Fitting a small helical binder to adenosylcobinamide kinase

A binder at this site has to satisfy two kinds of chemistry at once. Leucine, isoleucine, valine and phenylalanine side chains offer oily surface, but they lie among charged residues and loops with polar backbone. Covering them displaces water, and any polar group buried along the way needs a new partner.

The target is bacterial adenosylcobinamide kinase: MSKKIFITGGARSGKSSFAEALATELPGKRAYIATAQALDPEMAARIERHRRERDAVWETFEEPLAVADLLRRLQGSHDVVLIDCLTLWLNNVILGRVEADDAILSMSEELVSAFSAFSGTCIVVSNEVGLGIVPDNPLARRFRDLAGIVNQRAAAAADEAYFVASGIPVRMK

The starting binder has 70 residues: MSLKEKMLEAFAKFFGVDPEAPSFKEYAAKVMEYSPKDAAVLLWVDIEVNMDEFDNEEGLQEFKDLLKEL

A model of the two together, with the target as the first chain:
């Protein structure tokens, strides 16, 4: 049975490792959607190499922005999709100069809709609110507010939600 | 070098990225359009999210030190 899984946690919480472990336990062809930009050829190779340690059924996609469209294109071709991560996706949208909150939230609604509608199992990773030592300025506060809304929407659409702390996943729904 | 340029240099060091790579230059050009304080937020989010996978402590510490100049 297909599932939608939301995983969140802080920096260095183990959330990505937990998400990978869940995906690896599921049968079928796996796609990894990295929202990080490959900023040089060596970084691109590192992203690709990260998934080859498992088997030939993993396919890696670098997609900083058009995650909803990519997820729709993977319908029927992949059984499991892991998206890492929504937090960086939001940062990419803001860096791309989408300035109106309504436009950003509309883009997040498209992403969550594609997540909810995916035919197989889709696992999405996000960071919990709290940016460490970054200066608390209007942009930082705006980012925290938007990230909170995006996380709430993704968690509401998910069948299962986990908070990972110190390598320990806690099931929240 | 400007504060933003120093932050981008530390950022590149943290990720182990060649600062002359075309993809990095394109990214950096977008960041340079922001004020130093806003640029710091955008760069820090990227660093913090990726701390699990990148471990260049010199680059990280240099970036943190530059944040104190804001």
């Amino acid at each position: 049975m297909s599932k939608k899984i939301f995983i969140t946690g802080g920096a260095r919480s183990g959330k990505s490792s937990f998400a990978e472990a869940l995906a690896t336990e599921l049968p079928g062809k796996r796609a990894y959607i990295a929202t990080a930009q490959a900023l040089d050829p060596e970084m691109a190779a590192r992203i690709e190499r990260h998934r080859r340690e498992r088997d030939a059924v993993w396919e890696t996609f670098e997609e900083p922005l058009a995650v909803a469209d990519l997820l729709r294109r993977l319908q029927g071709s992949h059984d499991v999709v892991l998206i890492d991560c929504l937090t960086l996706w939001l940062n990419n949208v803001i860096l791309g100069r989408v300035e109106a909150d309504d436009a950003i939230l509309s883009m997040s609604e498209e992403l969550v809709s594609a997540f909810s509608a995916f035919s197989g199992t889709c696992i999405v990773v996000s960071n919990e609110v709290g940016l460490g030592i970054v200066p608390d300025n209007p942009l930082a506060r705006r980012f925290r507010d938007l990230a909170g809304i995006v996380n709430q929407r993704a968690a509401a659409a998910a069948d299962e939600a986990y908070f990972v702390a110190s390598g320990i996943p806690v099931r929240m729904k | 070098m400007s504060l933003k340029e120093k932050m981008l240099e530390a950022f590149a060091k943290f990720f182990g990225v060649d600062p002359e790579a075309p993809s990095f230059k394109e990214y950096a050009a977008k960041v340079m359009e922001y004020s130093p304080k806003d640029a710091a937020v955008l760069l820090w989010v990227d660093i913090e999210v990726n701390m699990d996978e990148f471990d260049n402590e010199e680059g990280l510490q240099e970036f943190k030190d530059l944040l104190k100049e804001l």

All structures and binding outcomes here come from computation, and none has been measured. Each mutant is built on and compared with the template, the best design so far. Mutations are always in the binder, and the enzyme's residues are marked as the target's.

Problem: In the binder's third helix, V41 rests on target L139 and A140, while N50 grazes target L88. What does V41->F/N50->Q do?

Solution: It outperforms the start in silico and becomes the template. F41 keeps the valine's partners and adds target V134 and F143, and Q50 settles against L88, although D38 loses its hydrogen bond to target N137. Fuller coverage of nonpolar surface probably explains the gain, but neither mutation is tested alone.

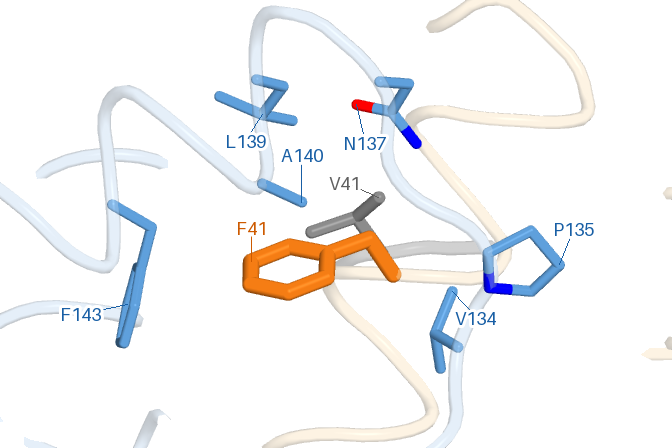
V41->F near target V134, L139, A140 and F143, with the old side chain gray, the new one orange and target residues blue. The close-ups each come from a single predicted structure, whose polar contacts are dashed; only those that persist from model to model count as bonds in the text.

Problem: L42 touches target L139 and makes a backbone hydrogen bond to target N91. V45 lies against target N91 and F143. How does L42->M/V45->A fare?

Solution: The predicted loss is large. M42 keeps its contacts and adds target I94 and L95, but A45 no longer reaches F143 and only brushes N91. Alanine may leave a hollow that the flexible methionine cannot make up for.

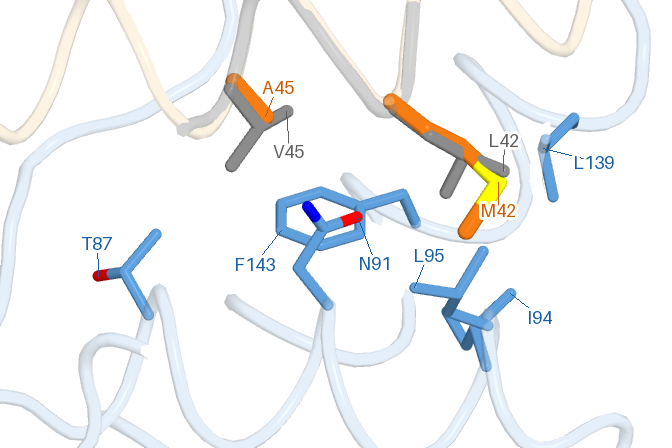
L42->M/V45->A near target N91, I94, L95, L139 and F143.

Problem: E48 skims target A11, and V49 sits against target T87, L88 and N127. What about E48->F/V49->I?

Solution: This mutant scores below the template. F48 rests on A11 and I49 adds target C85, but target R12 loses its contact with M51 and its salt bridge to E57. The extra bulk may shift the binder away from that arginine.

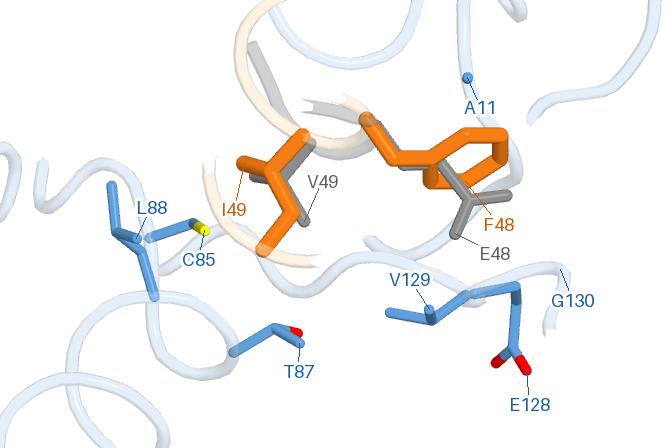
E48->F/V49->I near target A11, C85, T87 and L88.

Problem: K37 is only just in reach of target N137, as is D46 of target L88 and N91. Does K37->R/D46->E change anything?

Solution: Predicted affinity is about the same, so the template stays. R37 brushes the target loop from V134 to N137, and E46 hydrogen-bonds to N91. The new bond may simply replace one to water.

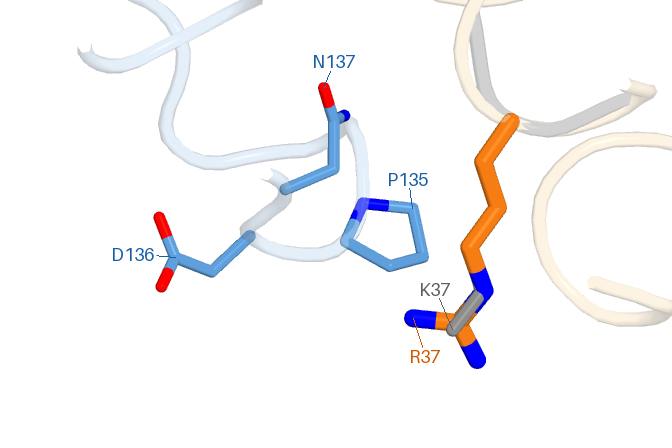
K37->R beside target P135, D136 and N137.

Problem: Y34, in a binder loop, hydrogen-bonds to the backbone of target I94 and leans on target R97. D46 still has little contact with target L88 and N91. What follows from Y34->W/D46->P?

Solution: A predicted gain makes this the new template. W34 gives up the hydrogen bond but spreads over target I94, L95, R97 and L139. P46 fits against L88 and N91, and D38 regains its bond to target N137. The broad indole ring plausibly suits this oily patch, and proline removes a charge beside a leucine, though it often strains a helix. Either mutation could be responsible.

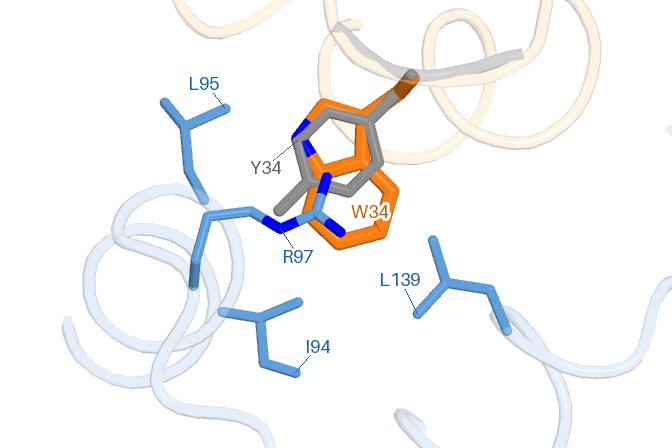
Y34->W among target I94, L95, R97 and L139.

Problem: Y27, in the second helix, lies across target Q37, L39 and L95. L42 still meets target N91 and L139. Where does Y27->R/L42->Q land?

Solution: It lands far below the template in silico. R27 hydrogen-bonds to Q37 and still touches both its leucines. Q42 adds a bond to N91 but trades L139 for L95. The new bonds probably fail to repay the cost of putting polar groups among leucines.

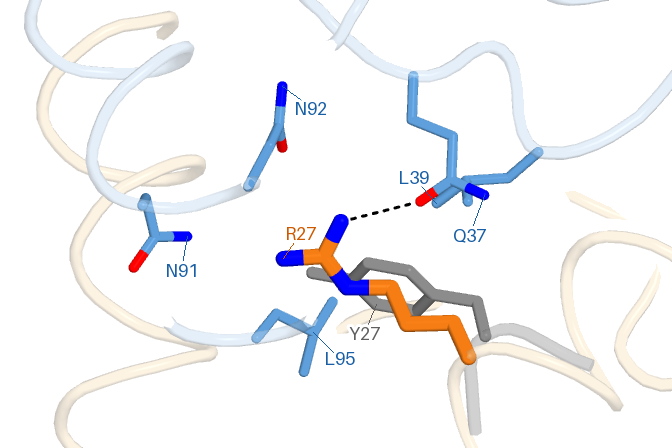
Y27->R near target Q37, L39 and L95.

Problem: In this template, E48 touches target V129 and hydrogen-bonds to the backbone of target G130. With Y27 on target Q37, L39 and L95, what does Y27->T/E48->S give?

Solution: Predicted affinity is lower. T27 bonds to Q37 but reaches neither leucine, and S48 merely grazes target A11. Both shorter side chains give up surface, which likely costs more than the new bond returns.

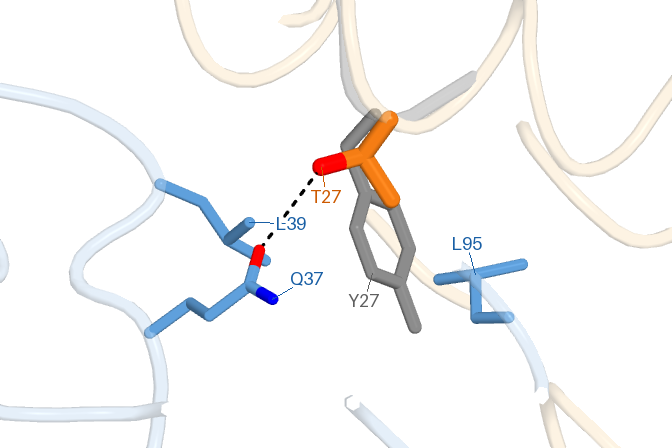
Y27->T near target Q37, L39 and L95.

Problem: L42->Y/E48->Y replaces the leucine beside target N91 and L139 and the glutamate on target V129 and G130. How do two tyrosines compare?

Solution: They underperform by a wide margin in silico. Y42 adds target I94 and L95 just as W34 loses both, and K30 loses L95 too. Y48 drops the G130 bond and lies on target A11, L131 and G132. The ring at 42 seems to crowd its own neighbors off the target, though Y48 may share the blame.

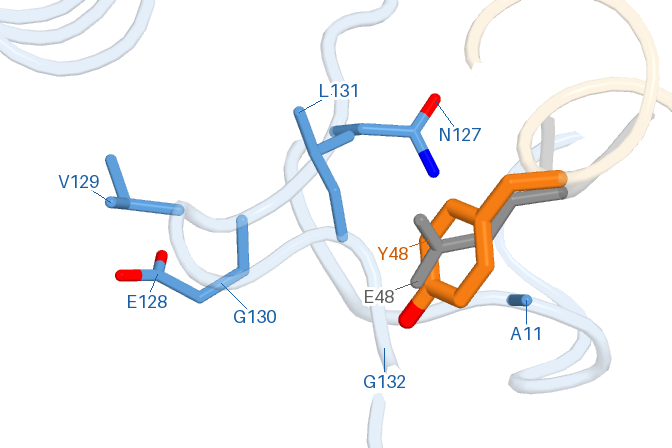
E48->Y near target A11, V129, G130, L131 and G132.

Problem: M51 rests on target R12, and E48 meets target V129 and G130. What is the effect of E48->K/M51->H?

Solution: The mutant scores level with the template and is not kept. H51 stays on R12, while K48 moves to target A11. Neither the negative charge at 48 nor its bond to G130 appears essential.

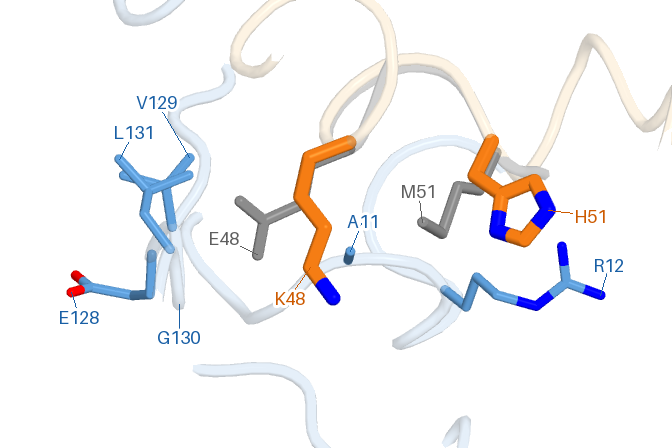
E48->K/M51->H near target A11, R12, V129 and G130.

Problem: V49 sits on target T87, L88 and N127, and L42 on target N91 and L139. What happens with L42->V/V49->E?

Solution: The result is a predicted loss. E49 gains a salt bridge to target K15 and a hydrogen bond to N127, but V42 trades L139 for target L95. E48 and D52 also lose their bonds to the target backbone. Stripping water from a carboxylate may cost more than the salt bridge earns, and the shorter V42 may contribute.

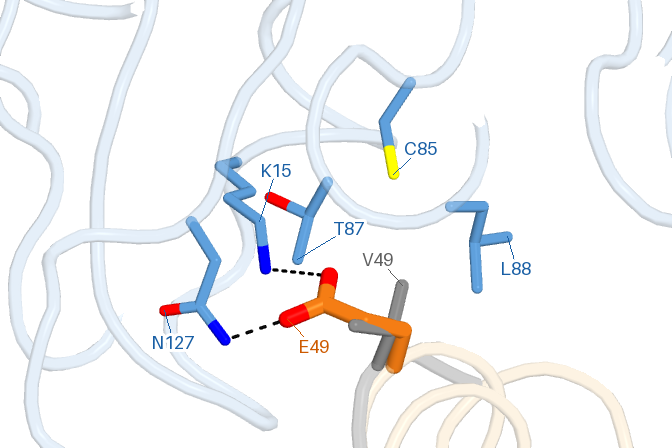
V49->E near target K15, T87, L88 and N127.

Problem: F11, in the first helix, shares target L39 with Y27, which also touches target Q37 and L95. How does F11->M/Y27->H do?

Solution: Predicted affinity hardly moves. Both new residues touch L39, although H27 loses Q37 and L95. Keeping L39 covered without adding a charge may be enough here.

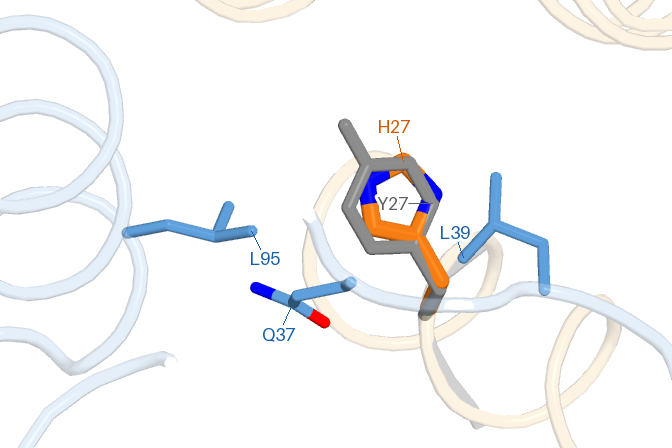
Y27->H near target Q37, L39 and L95.

Problem: G16 and E33 make only glancing contact with target D40 and R97, respectively. Does G16->M/E33->H matter?

Solution: The computed outcome is essentially a tie. M16 skims target D40 and R46, and H33 finds no lasting partner. Both positions seem too peripheral to offer much.

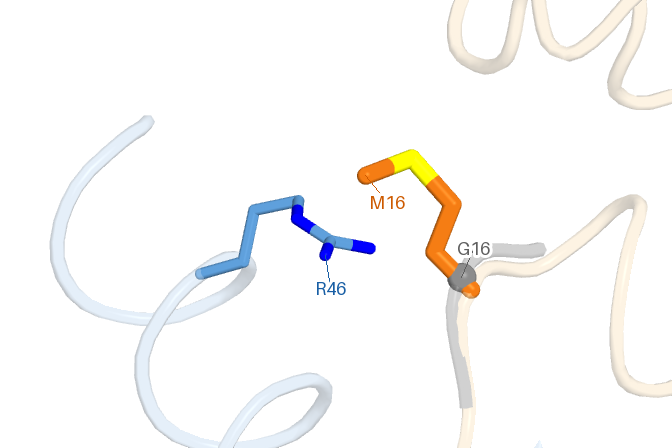
G16->M near target R46.

Problem: P46 lies on target L88 and N91, with Q50 also on L88. What comes of P46->N/Q50->M?

Solution: It neither gains nor loses appreciably in silico. N46 has only faint contact, while M50 keeps L88 and adds target A36. The changes may cancel, or proline may have mattered less than W34 in the earlier gain.

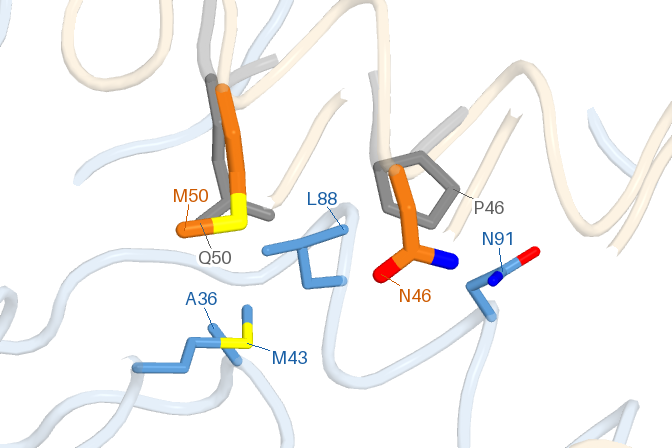
P46->N/Q50->M near target A36, M43, L88 and N91.

Problem: F15 grazes target M43, and M51 leans on target R12. How does F15->Q/M51->Q compare?

Solution: It scores about even with the template. Q15 stays at the fringe, and Q51 adds a hydrogen bond to R12 while E48 loses its bond to target G130. This may amount to exchanging one polar contact for another.

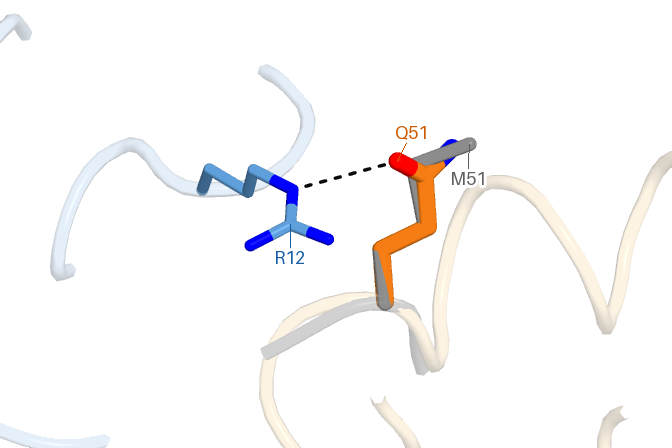
M51->Q beside target R12.

Problem: V31 is barely within reach of target L95, and E48 engages target V129 and G130. What does V31->L/E48->D bring?

Solution: No clear change is predicted. L31 makes firmer contact with L95, and D48 preserves the glutamate's interactions. Small gains and losses elsewhere may offset each other.

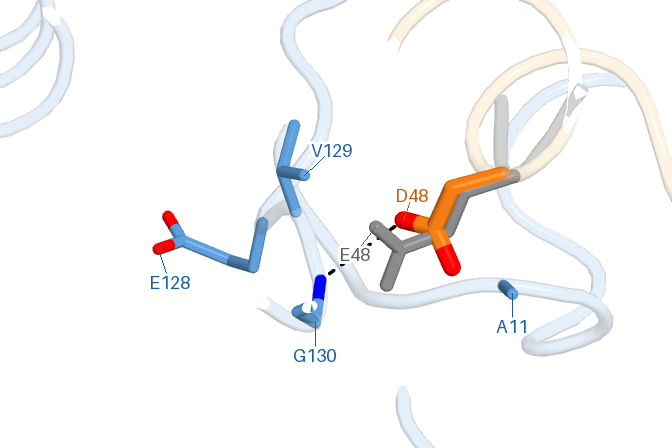
E48->D near target A11, V129 and G130.

Problem: F24 covers target L39 and pairs with it backbone to backbone. D52 touches target R12 and hydrogen-bonds to its backbone. What about F24->Y/D52->K?

Solution: Predicted affinity is again similar, and the template stands. Y24 keeps both interactions, while K52 leaves R12 and bonds to target S17. The tolerated charge reversal suggests that this edge accepts different polar partners.

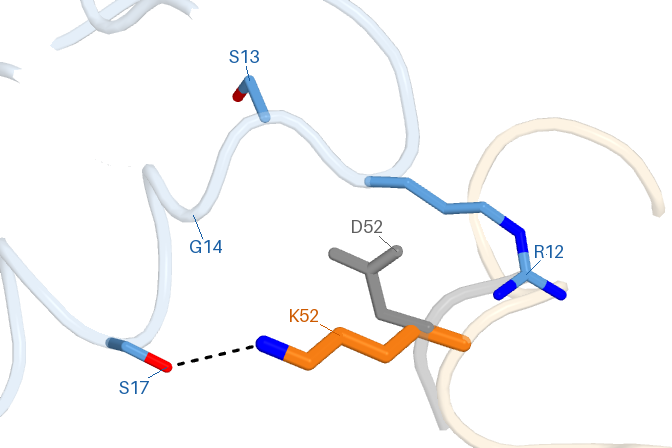
D52->K near target R12, S13, G14 and S17.

The best design overall carries Y34->W/V41->F/D46->P/N50->Q. It scores far above the start in silico, with a confidently modelled interface.

Its sequence is: MSLKEKMLEAFAKFFGVDPEAPSFKEYAAKVMEWSPKDAAFLLWVPIEVQMDEFDNEEGLQEFKDLLKEL

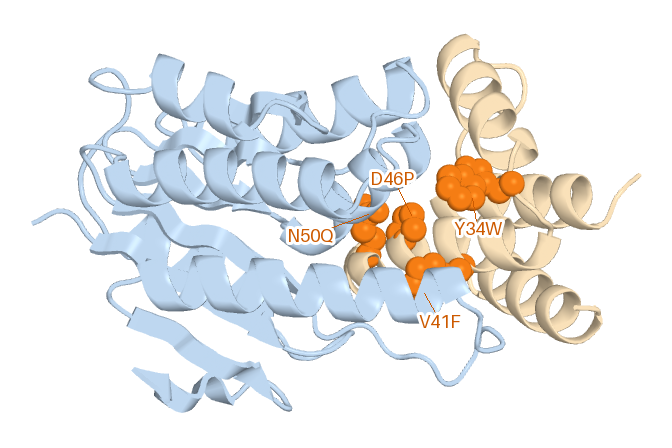
The whole final complex, with the target pale blue, the binder pale orange and the side chains that differ from the start as orange spheres.

So what does this target want? The predictions favor broad nonpolar coverage, with tryptophan at binder position 34 over target I94, L95 and L139, and phenylalanine at 41 against target V134, L139, A140 and F143. They also favor keeping the compact aliphatic residues between these and target L88: L42, V45 and V49. Every mutant that alters one of those is a predicted loss, although each carries a second mutation.

On the other flank, the modelled interface covers target L39 with F24 and a neutral ring at 27, either tyrosine or histidine. Uncharged residues at 46 and 50 suit target L88. Position 48 accepts glutamate, aspartate or lysine, and 51 and 52, beside target R12, tolerate several polar side chains.

The predictions argue against crowding position 42, shrinking 45, placing an aromatic ring at 48, and giving up nonpolar side chains at 27, 42 or 49 for the sake of a hydrogen bond or salt bridge.